Engineer: A methionine on one of the target's strands lies where both contacting helices of a 64-residue minibinder meet it. The target is a gamma-glutamylcyclotransferase AIG2-like domain-containing protein from Burkholderiaceae.

Its sequence is: MGSEYEFSYFAYGSNMSVRRLVARLPSARVVATGVVTGYKLAFDKVSKDGSGKCDCEHTGVAGDRVYGVIFVVAGGERAALDRFEGVGTGYEPLMVRVETAAGGLYALTYVATKKQTGLRPYHWYKQHVLVGAREANLPEDYVRAINAVVSLEDPDSARTEKELRIYTAA

The binder starts as: QREEIKEMLRFFKELYKGSTPKGRRRLLRQFLEELFELAKEHGIDSREFIEIILRVLLMIRKEE

Here is the predicted structure of the unmutated complex.
Amino acid sequence: MGSEYEFSYFAYGSNMSVRRLVARLPSARVVATGVVTGYKLAFDKVSKDGSGKCDCEHTGVAGDRVYGVIFVVAGGERAALDRFEGVGTGYEPLMVRVETAAGGLYALTYVATKKQTGLRPYHWYKQHVLVGAREANLPEDYVRAINAVVSLEDPDSARTEKELRIYTAA
Amino acid sequence: QREEIKEMLRFFKELYKGSTPKGRRRLLRQFLEELFELAKEHGIDSREFIEIILRVLLMIRKEE
């Protein structure tokens, strides 16, 4: 009798883009959207490419919230997810309670362990976050705040083209 | 409240099994903090709290 282990994964950054995530984790499927209270979205995770990436920063402030998408992922893909998240090189796993329309549930997420103030995301990275946030119908003022984050043009134009190609003509 | 603790413990066990040693330490710390807050807020008596802790310790020993 094979066990069909699955786990809930809370994505709040570029992995909210379903097209992007499923390309990396074929078993991933959306089950809800939700919010984690006491955390704030930041773009302060240090990336090897010199840019800032998303972080779910614990603040303990009741009014602080991070919105995101809950995926269910097959247990066999946990190692791949850890690898894509860069466990050991700037992100760590964390268990969070996510509030959804159907109630709260526990999910795996990842938080930055390498942070720096003043970082800015590349435009293509911010686009992944915006696509995911819009697909999930996250609150409009939350999406607007993400859109307002100052982003940089990636000096590697080939990387920009490669990253954004997944959004051409569905 | 008892169902929330059961759900939290079940989820913790699965995440713990699939985690590296560094990840396990972080998950355990977070789990204990969450459990302590639940015990405070929801009036979990000392006996029940100790039983939950013992189950976690036994699970950790089994995974080591």
């Amino acid at each position: 009798m094979g066990s069909e282990y699955e786990f809930s994964y809370f994505a709040y950054g570029s992995n909210m883009s379903v097209r992007r995530l499923v390309a990396r984790l074929p078993s991933a499927r959306v089950v809800a959207t939700g919010v984690v209270t006491g955390y704030k979205l930041a773009f302060d995770k240090v990336s090897k490419d010199g840019s800032g990436k998303c972080d779910c920063e614990h603040t303990g402030v009741a009014g602080d919230r991070v919105y995101g998408v809950i995926f269910v992922v097959a247990g066999g893909e946990r190692a791949a997810l850890d690898r894509f998240e860069g466990v050991g090189t700037g992100y760590e796993p964390l268990m969070v309670r996510v509030e959804t329309a159907a109630g709260g549930l526990y999910a795996l997420t990842y938080v930055a362990t390498k942070k720096q103030t003043g970082l800015r995301p590349y435009h293509w990275y911010k686009q992944h976050v915006l696509v995911g946030a819009r697909e999930a119908n996250l609150p409009e003022d939350y999406v607007r705040a993400i859109n307002a984050v100052v982003s940089l043009e990636d000096p590697d134009s080939a990387r920009t083209e490669k990253e954004l190609r997944i959004y051409t003509a569905a | 409240q008892r169902e929330e603790i059961k759900e939290m413990l079940r989820f913790f066990k699965e995440l713990y099994k699939g985690s590296t040693p560094k990840g396990r330490r972080r998950l355990l710390r977070q789990f204990l903090e969450e459990l302590f807050e639940l015990a405070k807020e929801h009036g979990i008596d000392s006996r029940e709290f100790i039983e939950i802790i013992l189950r976690v310790l036994l699970m950790i020993r089994k995974e080591e």

Analyst: That is the target's Met95, touched by Met8, Phe11 and Leu15 in the binder's first helix and Gln30 in its second. Every structure and binding outcome we discuss comes from computation, not measurement.

Engineer: Binder Met8 rests against the target's Met95 and Tyr106, and Ser19, in the binder's loop, hydrogen-bonds to target Arg78. Does M8W+S19Q do anything to binding at all?

Analyst: Yes, it's predicted to weaken it, and no reliable pose emerges. Tryptophan may be too bulky, or glutamine too long to keep serine's hydrogen bond. The start remains the parent sequence.

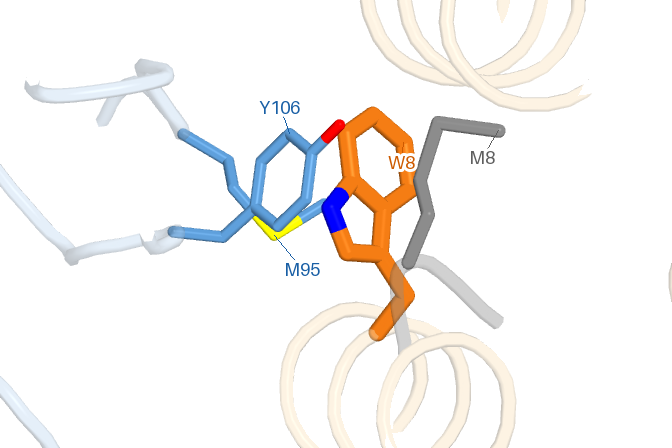
M8W beside target Met95 and Tyr106, with the old side chain gray, the new one orange and target residues blue. Dashes in these pictures mark polar contacts in a single prediction; only those that persist from model to model count as bonds in the text.

Engineer: Binder Glu7 leans on the target's Tyr106, as Met8 does. What consequence does E7M+M8S have?

Analyst: Predicted binding becomes weaker, and the binder's placement is uncertain. Serine probably cannot supply methionine's nonpolar contact, though either edit could be responsible.

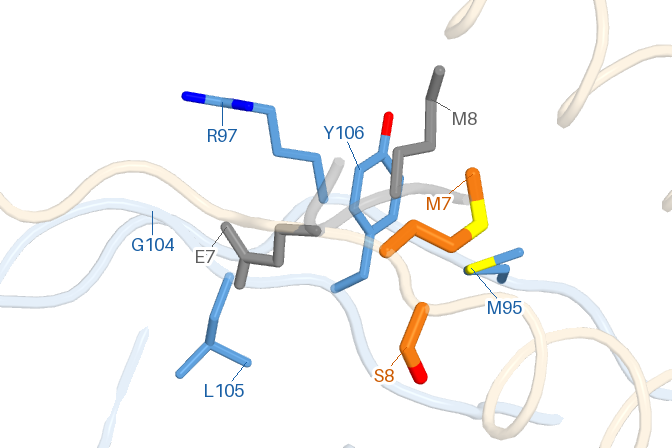
E7M+M8S near target Met95, Arg97 and Tyr106.

Engineer: Binder Phe11 covers the target's Met95, Tyr106, Ala107 and Leu108, while Phe31, in the second helix, grazes Met95. I'd welcome your opinion on whether F11E+F31V pushes affinity up or down.

Analyst: Neither direction, the prediction suggests, so the parent sequence stays. Glu11 hydrogen-bonds to the backbone of target Ser8, perhaps offsetting the lost ring, and Val31 still only grazes Met95.

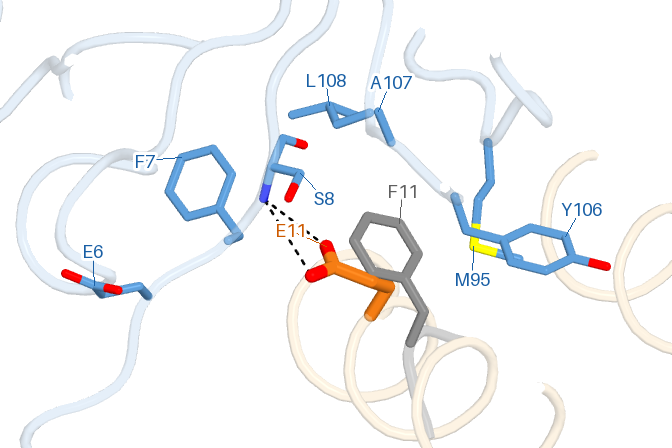
F11E with target Ser8, Met95, Tyr106 and Leu108.

Engineer: Gly18, ending the binder's first helix, hardly reaches the target's Arg78 and Asp82. Binder Arg26 touches target Leu94 and forms a salt bridge with Glu92. Does G18T+R26Y compromise binding relative to the parent sequence?

Analyst: No, it's a predicted improvement, and both edits are kept. Thr18 hydrogen-bonds to Arg78, Tyr26 lies against the target's Glu92 and Thr113, and binder Leu27 now meets target Pro93. The added hydroxyl and ring together may outweigh the lost salt bridge.

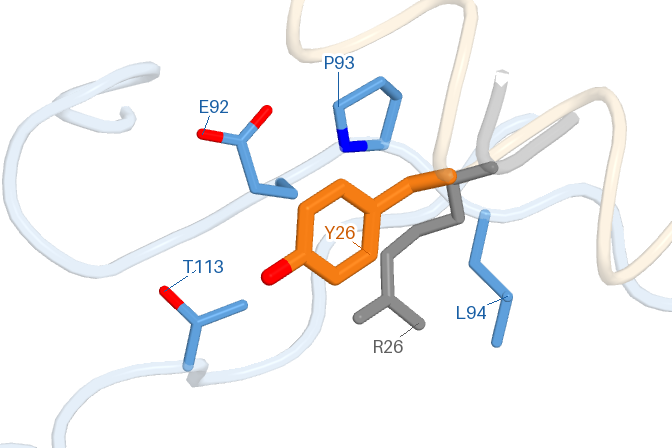
R26Y with target Glu92, Pro93, Leu94 and Thr113.

Engineer: Binder Leu15 contacts the target's Met95 and Leu108, and its backbone hydrogen-bonds to Arg78, also the partner of binder Thr18. Give a verdict on L15M+T18V: tighter, looser, or same binding?

Analyst: Looser, as modelled, with no dependable pose. Valine has threonine's shape without its hydroxyl, which could cost a hydrogen bond, but the more flexible methionine may also matter.

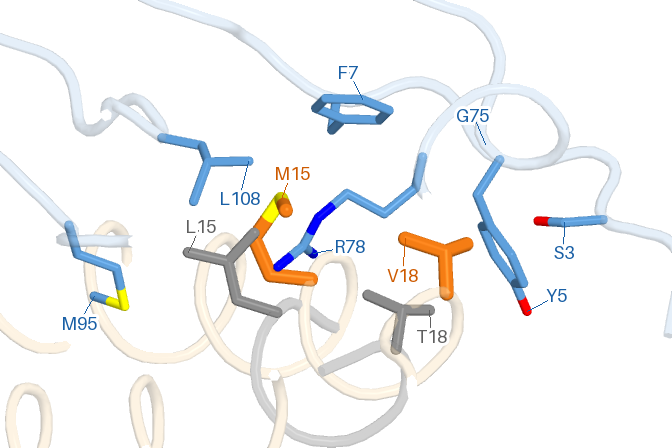
L15M+T18V with target Phe7, Arg78, Met95 and Leu108.

Engineer: Binder Phe11 and Leu15 share the target's Met95 and Leu108. Binder Glu14 touches target Tyr5, and Gly23 skims target Glu92 and Pro93. Does F11L+E14L+L15D+G23A affect binding at all?

Analyst: Yes, it greatly weakens predicted binding, leaving no trustworthy pose. I suspect aspartate, since burying a charge against nonpolar side chains is costly, but this mutant doesn't isolate it.

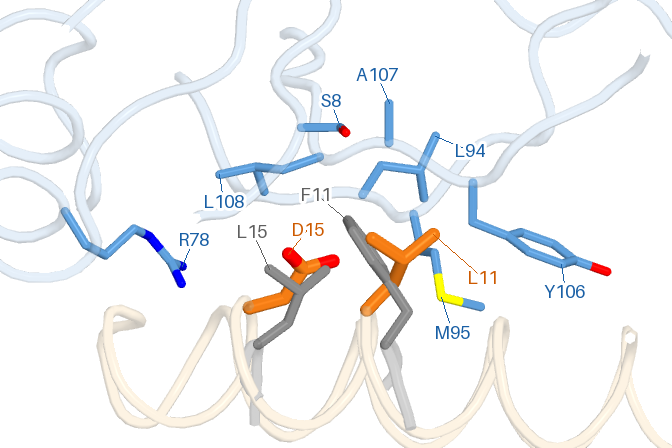
L15D and F11L laid onto the earlier pose, near target Arg78, Met95 and Leu108.

Engineer: What follows from F11R alone, replacing the ring that spans the target's Met95 and Tyr106 through Leu108?

Analyst: Computed binding becomes far weaker, and the binder has no clear placement. Glutamate was tolerated here in an earlier mutant, so losing the ring is probably not the whole explanation. Arginine's length or positive charge may suit this patch poorly.

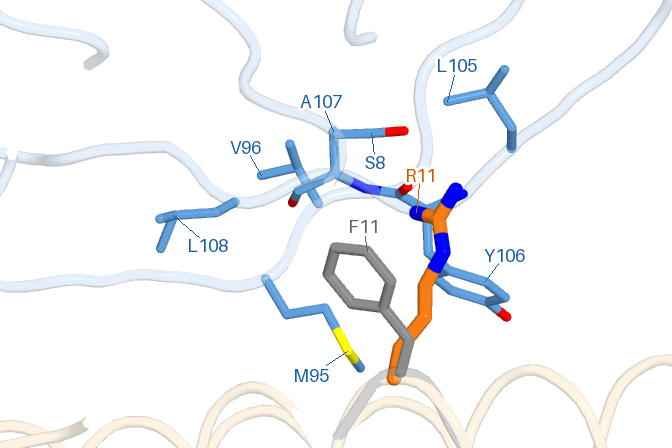
F11R laid onto the earlier pose, near target Ser8, Met95, Tyr106 and Leu108.

Engineer: Binder Glu7 contacts the target's Tyr106, and binder Phe11, Leu15 and Phe31 all now meet its Met95. Would E7D+F11Q+L15Q+F31Y push affinity up or down?

Analyst: Far down in the prediction, without a credible pose. Making the residues around Met95 more polar together plausibly takes away too much hydrophobic cover.

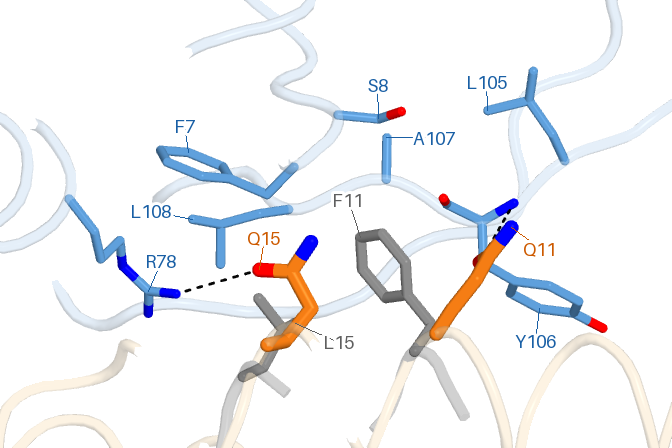
F11Q and L15Q with target Phe7, Arg78, Tyr106 and Leu108.

Engineer: Binder Glu4 forms a salt bridge with the target's Arg97 and hydrogen-bonds to its Tyr106. Along that helix, Phe11 covers target Met95, Phe12 brushes it, and Glu14 meets target Tyr5. Does E4G+F11G+F12Y+E14R compromise binding?

Analyst: Yes, severely, according to the prediction, and the pose is unresolved. The glycines remove contacting side chains and may also destabilize the helix, though I can't apportion the loss.

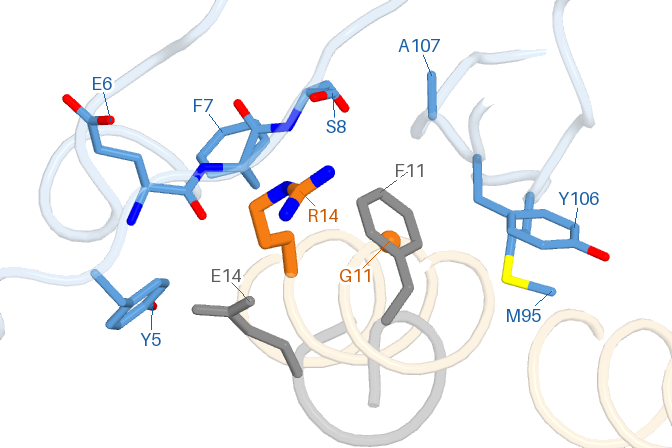
F11G and E14R laid onto the earlier pose, near target Tyr5, Met95 and Tyr106.

Engineer: Glu34, in the binder's second helix, has no consistent target contact. Your verdict on E34L: tighter, looser, or the same?

Analyst: Tighter, as computed, so it joins the parent sequence. Leu34 reaches the target's Met95, probably extending the nonpolar cover where a carboxylate offered little. Binder Glu4 also settles against target Tyr106 as Glu7 leaves it.

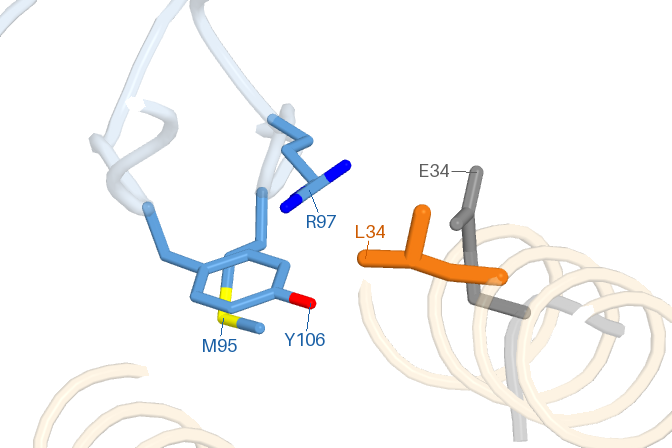
E34L with target Met95, Arg97 and Tyr106.

Engineer: Binder Glu4 holds the target's Arg97 and Tyr106, and binder Gln30 rests on its Leu94. Does E4M+Q30E do anything to binding?

Analyst: Yes, it's expected to weaken it. Met4 only brushes Tyr106, while Glu30 still meets Leu94. Losing the salt bridge is a plausible cause, and a new hydrogen bond from binder Lys22 to the backbone of target Gly88 apparently doesn't compensate.

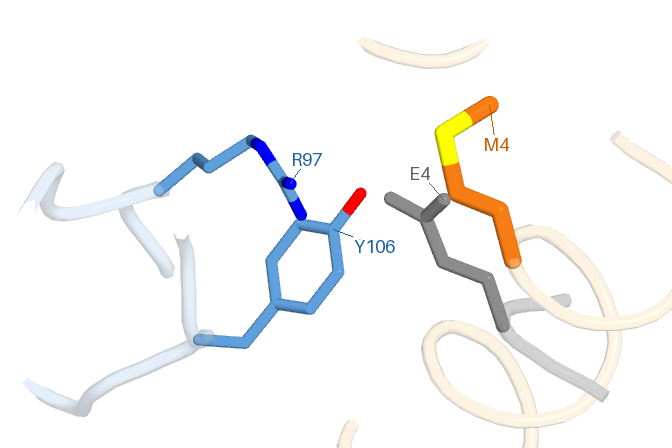
E4M with target Arg97 and Tyr106.

Engineer: Binder Met8 contacts the target's Met95 and Tyr106, Glu14 now just grazes its Tyr5, Leu15 meets its Arg78, Met95 and Leu108, and Gly23's backbone hydrogen-bonds to its Glu92. What consequence does M8L+E14N+L15I+G23L have?

Analyst: Predicted binding becomes stronger, and this mutant becomes the parent sequence. The pose shifts. Leu8 keeps Tyr106, Asn14 hydrogen-bonds to the backbone of target Glu6, and Ile15 sits against target Phe7 and Leu108, retaining the backbone bond to Arg78. Leu23 reaches target Val87 and Pro93.

Elsewhere, binder Phe12, Lys17 and Thr18 gain contact with the target's Met95, Tyr5 and Gly75 respectively, while binder Lys22 loses a salt bridge to Glu92. Broader packing may explain the gain, but no single edit can claim it.

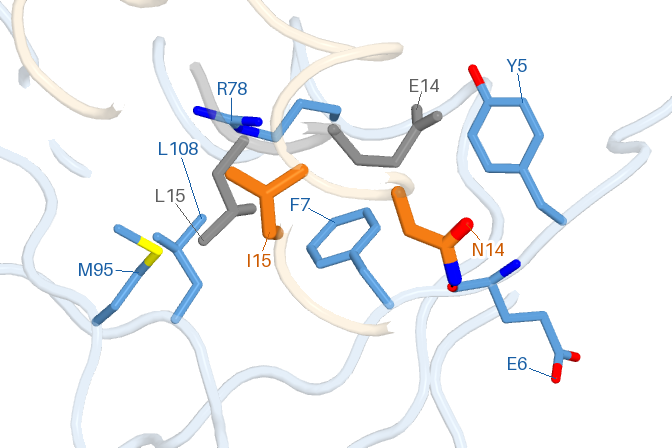
L15I and E14N with target Glu6, Phe7, Arg78 and Leu108.

Engineer: Binder Glu7 again touches the target's Tyr106, which binder Leu38 skims. Ile15 sits on target Phe7 and Leu108, and Gln30 hydrogen-bonds to the target backbone at Pro93 and Met95. Which way does E7T+I15F+Q30N+L38Y push affinity?

Analyst: Sharply down, as modelled. Phe15 lies against the target's Arg78, Met95 and Leu108, giving up Phe7 and the backbone hydrogen bond. The shorter Asn30 loses the bond to Pro93, Thr7 makes no lasting contact, and Tyr38 stays peripheral. The ring at 15 may be too large, though the other losses could contribute.

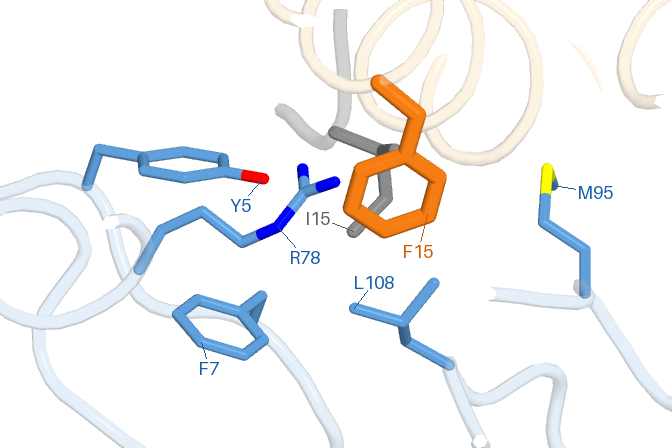
I15F with target Tyr5, Phe7, Arg78, Met95 and Leu108.

Engineer: Binder Phe11 still spans the target's Met95 and Tyr106 through Leu108, while Asp45, in a binder loop, has no stable contact. Does F11S+D45P compromise binding relative to the parent sequence?

Analyst: No, it's predicted to roughly match it, and isn't kept. Ser11 touches Tyr106 and hydrogen-bonds to its backbone, binder Ile15 moves onto Met95, and Pro45 remains uninvolved. As with glutamate, a backbone bond may make up for the ring.

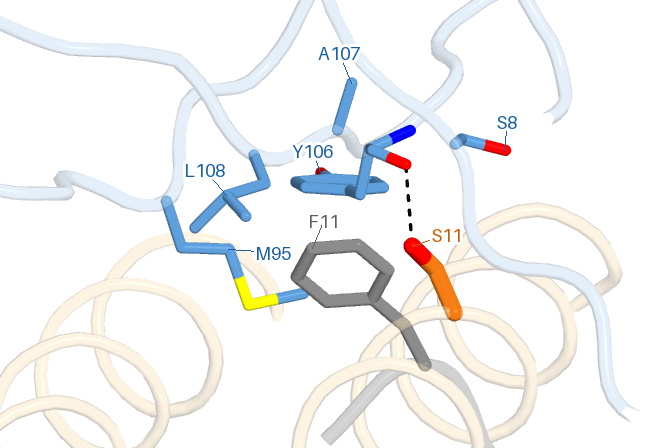
F11S with target Ser8, Met95, Tyr106 and Leu108.

Engineer: Binder Asn14 bonds to the backbone of target Glu6, and Leu23 covers target Val87 and Pro93. Is N14K+L23F tighter, looser, or the same?

Analyst: Looser, by prediction. Lys14 scarcely reaches Glu6, and although Phe23 keeps leucine's partners, binder Tyr26 loses a hydrogen bond to target Glu92. Either missing bond might account for it.

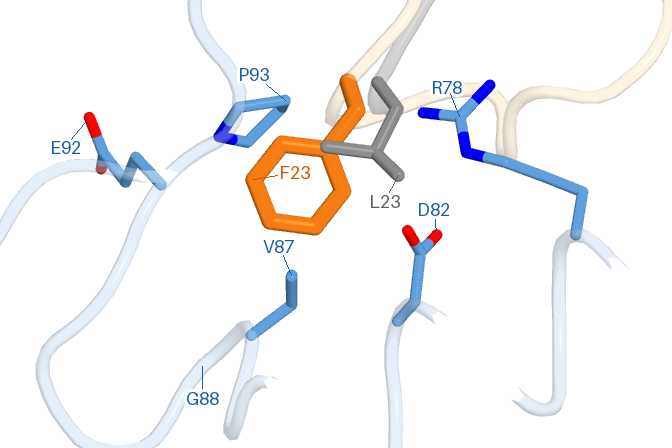
L23F with target Val87, Glu92 and Pro93.

Engineer: With binder Glu7 lying against the target's Tyr106, does E7Q do anything at all?

Analyst: Not really, it's neutral in the model, and the parent sequence stands. Gln7 only skims the target's Gly104 and Leu105, suggesting that neither the charge nor that Tyr106 contact matters much.

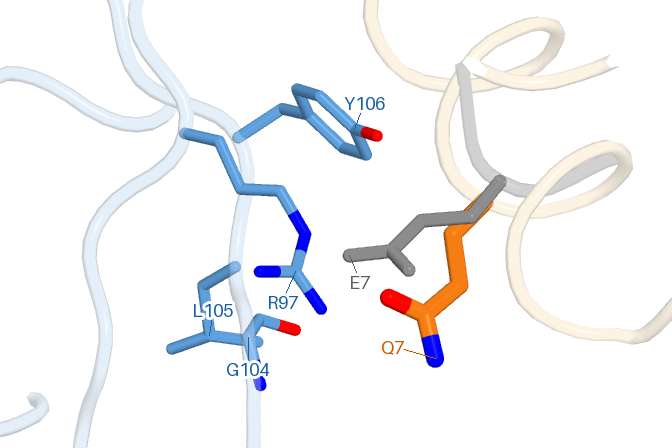
E7Q with target Gly104, Leu105 and Tyr106.

Engineer: Take that same Glu7 together with Ile15, which contacts the target's Phe7, Leu108 and Arg78. What does E7H+I15F do to binding?

Analyst: Predicted binding becomes much weaker. His7 keeps target Tyr106, while Phe15 again meets Arg78, Met95 and Leu108 without Phe7 or the backbone bond. Since position 7 tolerated glutamine and both Phe15 mutants fare badly, the ring is the likelier cause.

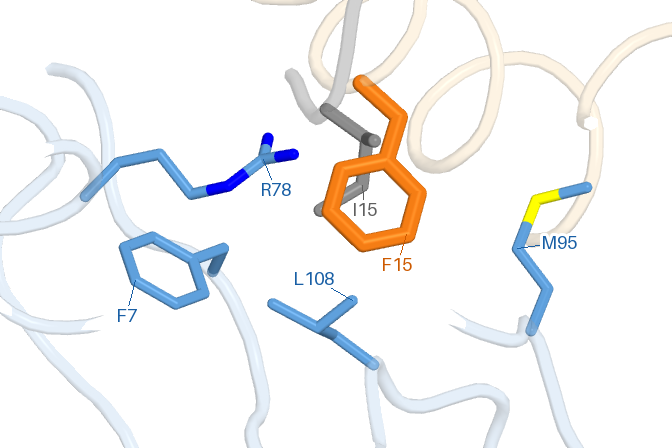
I15F with target Phe7, Arg78, Met95 and Leu108.

Engineer: Binder Glu4 pairs with the target's Arg97, Phe11 covers its patch around Leu108, Leu27 touches its Pro93 and Met95, and Phe31 grazes Met95. Do you expect E4N+F11L+L27V+F31M to move affinity up or down?

Analyst: A long way down, as computed. Asn4 loses the salt bridge, Leu11 no longer reaches Leu108, and Val27 and Met31 merely brush Met95. Shortening several side chains together probably loosens the fit of both helices.

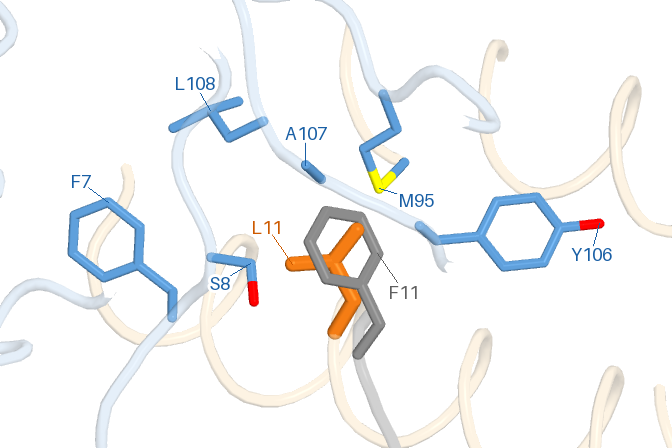
F11L with target Met95, Tyr106, Ala107 and Leu108.

Engineer: Which design comes out best overall?

Analyst: The one carrying G18T+R26Y, E34L and M8L+E14N+L15I+G23L. It's predicted to bind far better than the start, with a confidently modelled interface.

Its sequence is: QREEIKELLRFFKNIYKTSTPKLRRYLLRQFLELLFELAKEHGIDSREFIEIILRVLLMIRKEE

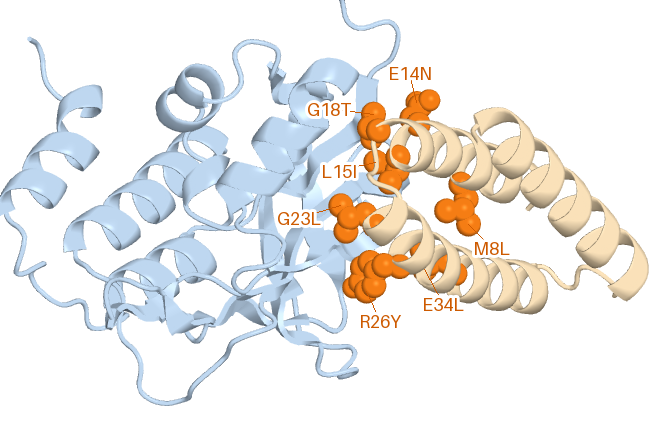
The final complex, with the target pale blue, the binder pale orange and side chains that differ from the start as orange spheres.

Engineer: So what does this target want from a binder?

Analyst: The predictions favor nonpolar cover over its strands. Binder Phe11, Phe12, Leu27 and Leu34 surround the target's Met95, with Leu34 the only gain traced to a single edit. Aliphatic side chains at binder positions 8, 15 and 23 extend that cover to the target's Tyr106, Phe7, Leu108, Val87 and Pro93.

Around that patch, they favor well-placed polar groups: an acid at binder position 4 for target Arg97, hydroxyls at 18 and 19 for target Arg78, tyrosine at 26 for target Glu92, and amides at 14 and 30 for the target's backbone. Those preferences rest on combined edits.

Binder position 7 can do without its charge, and position 11 seems able to trade its ring for a hydrogen bond to the target's backbone. The predictions argue against arginine at 11 and, less directly, against phenylalanine or polar residues at 15 and giving up the salt bridge at 4.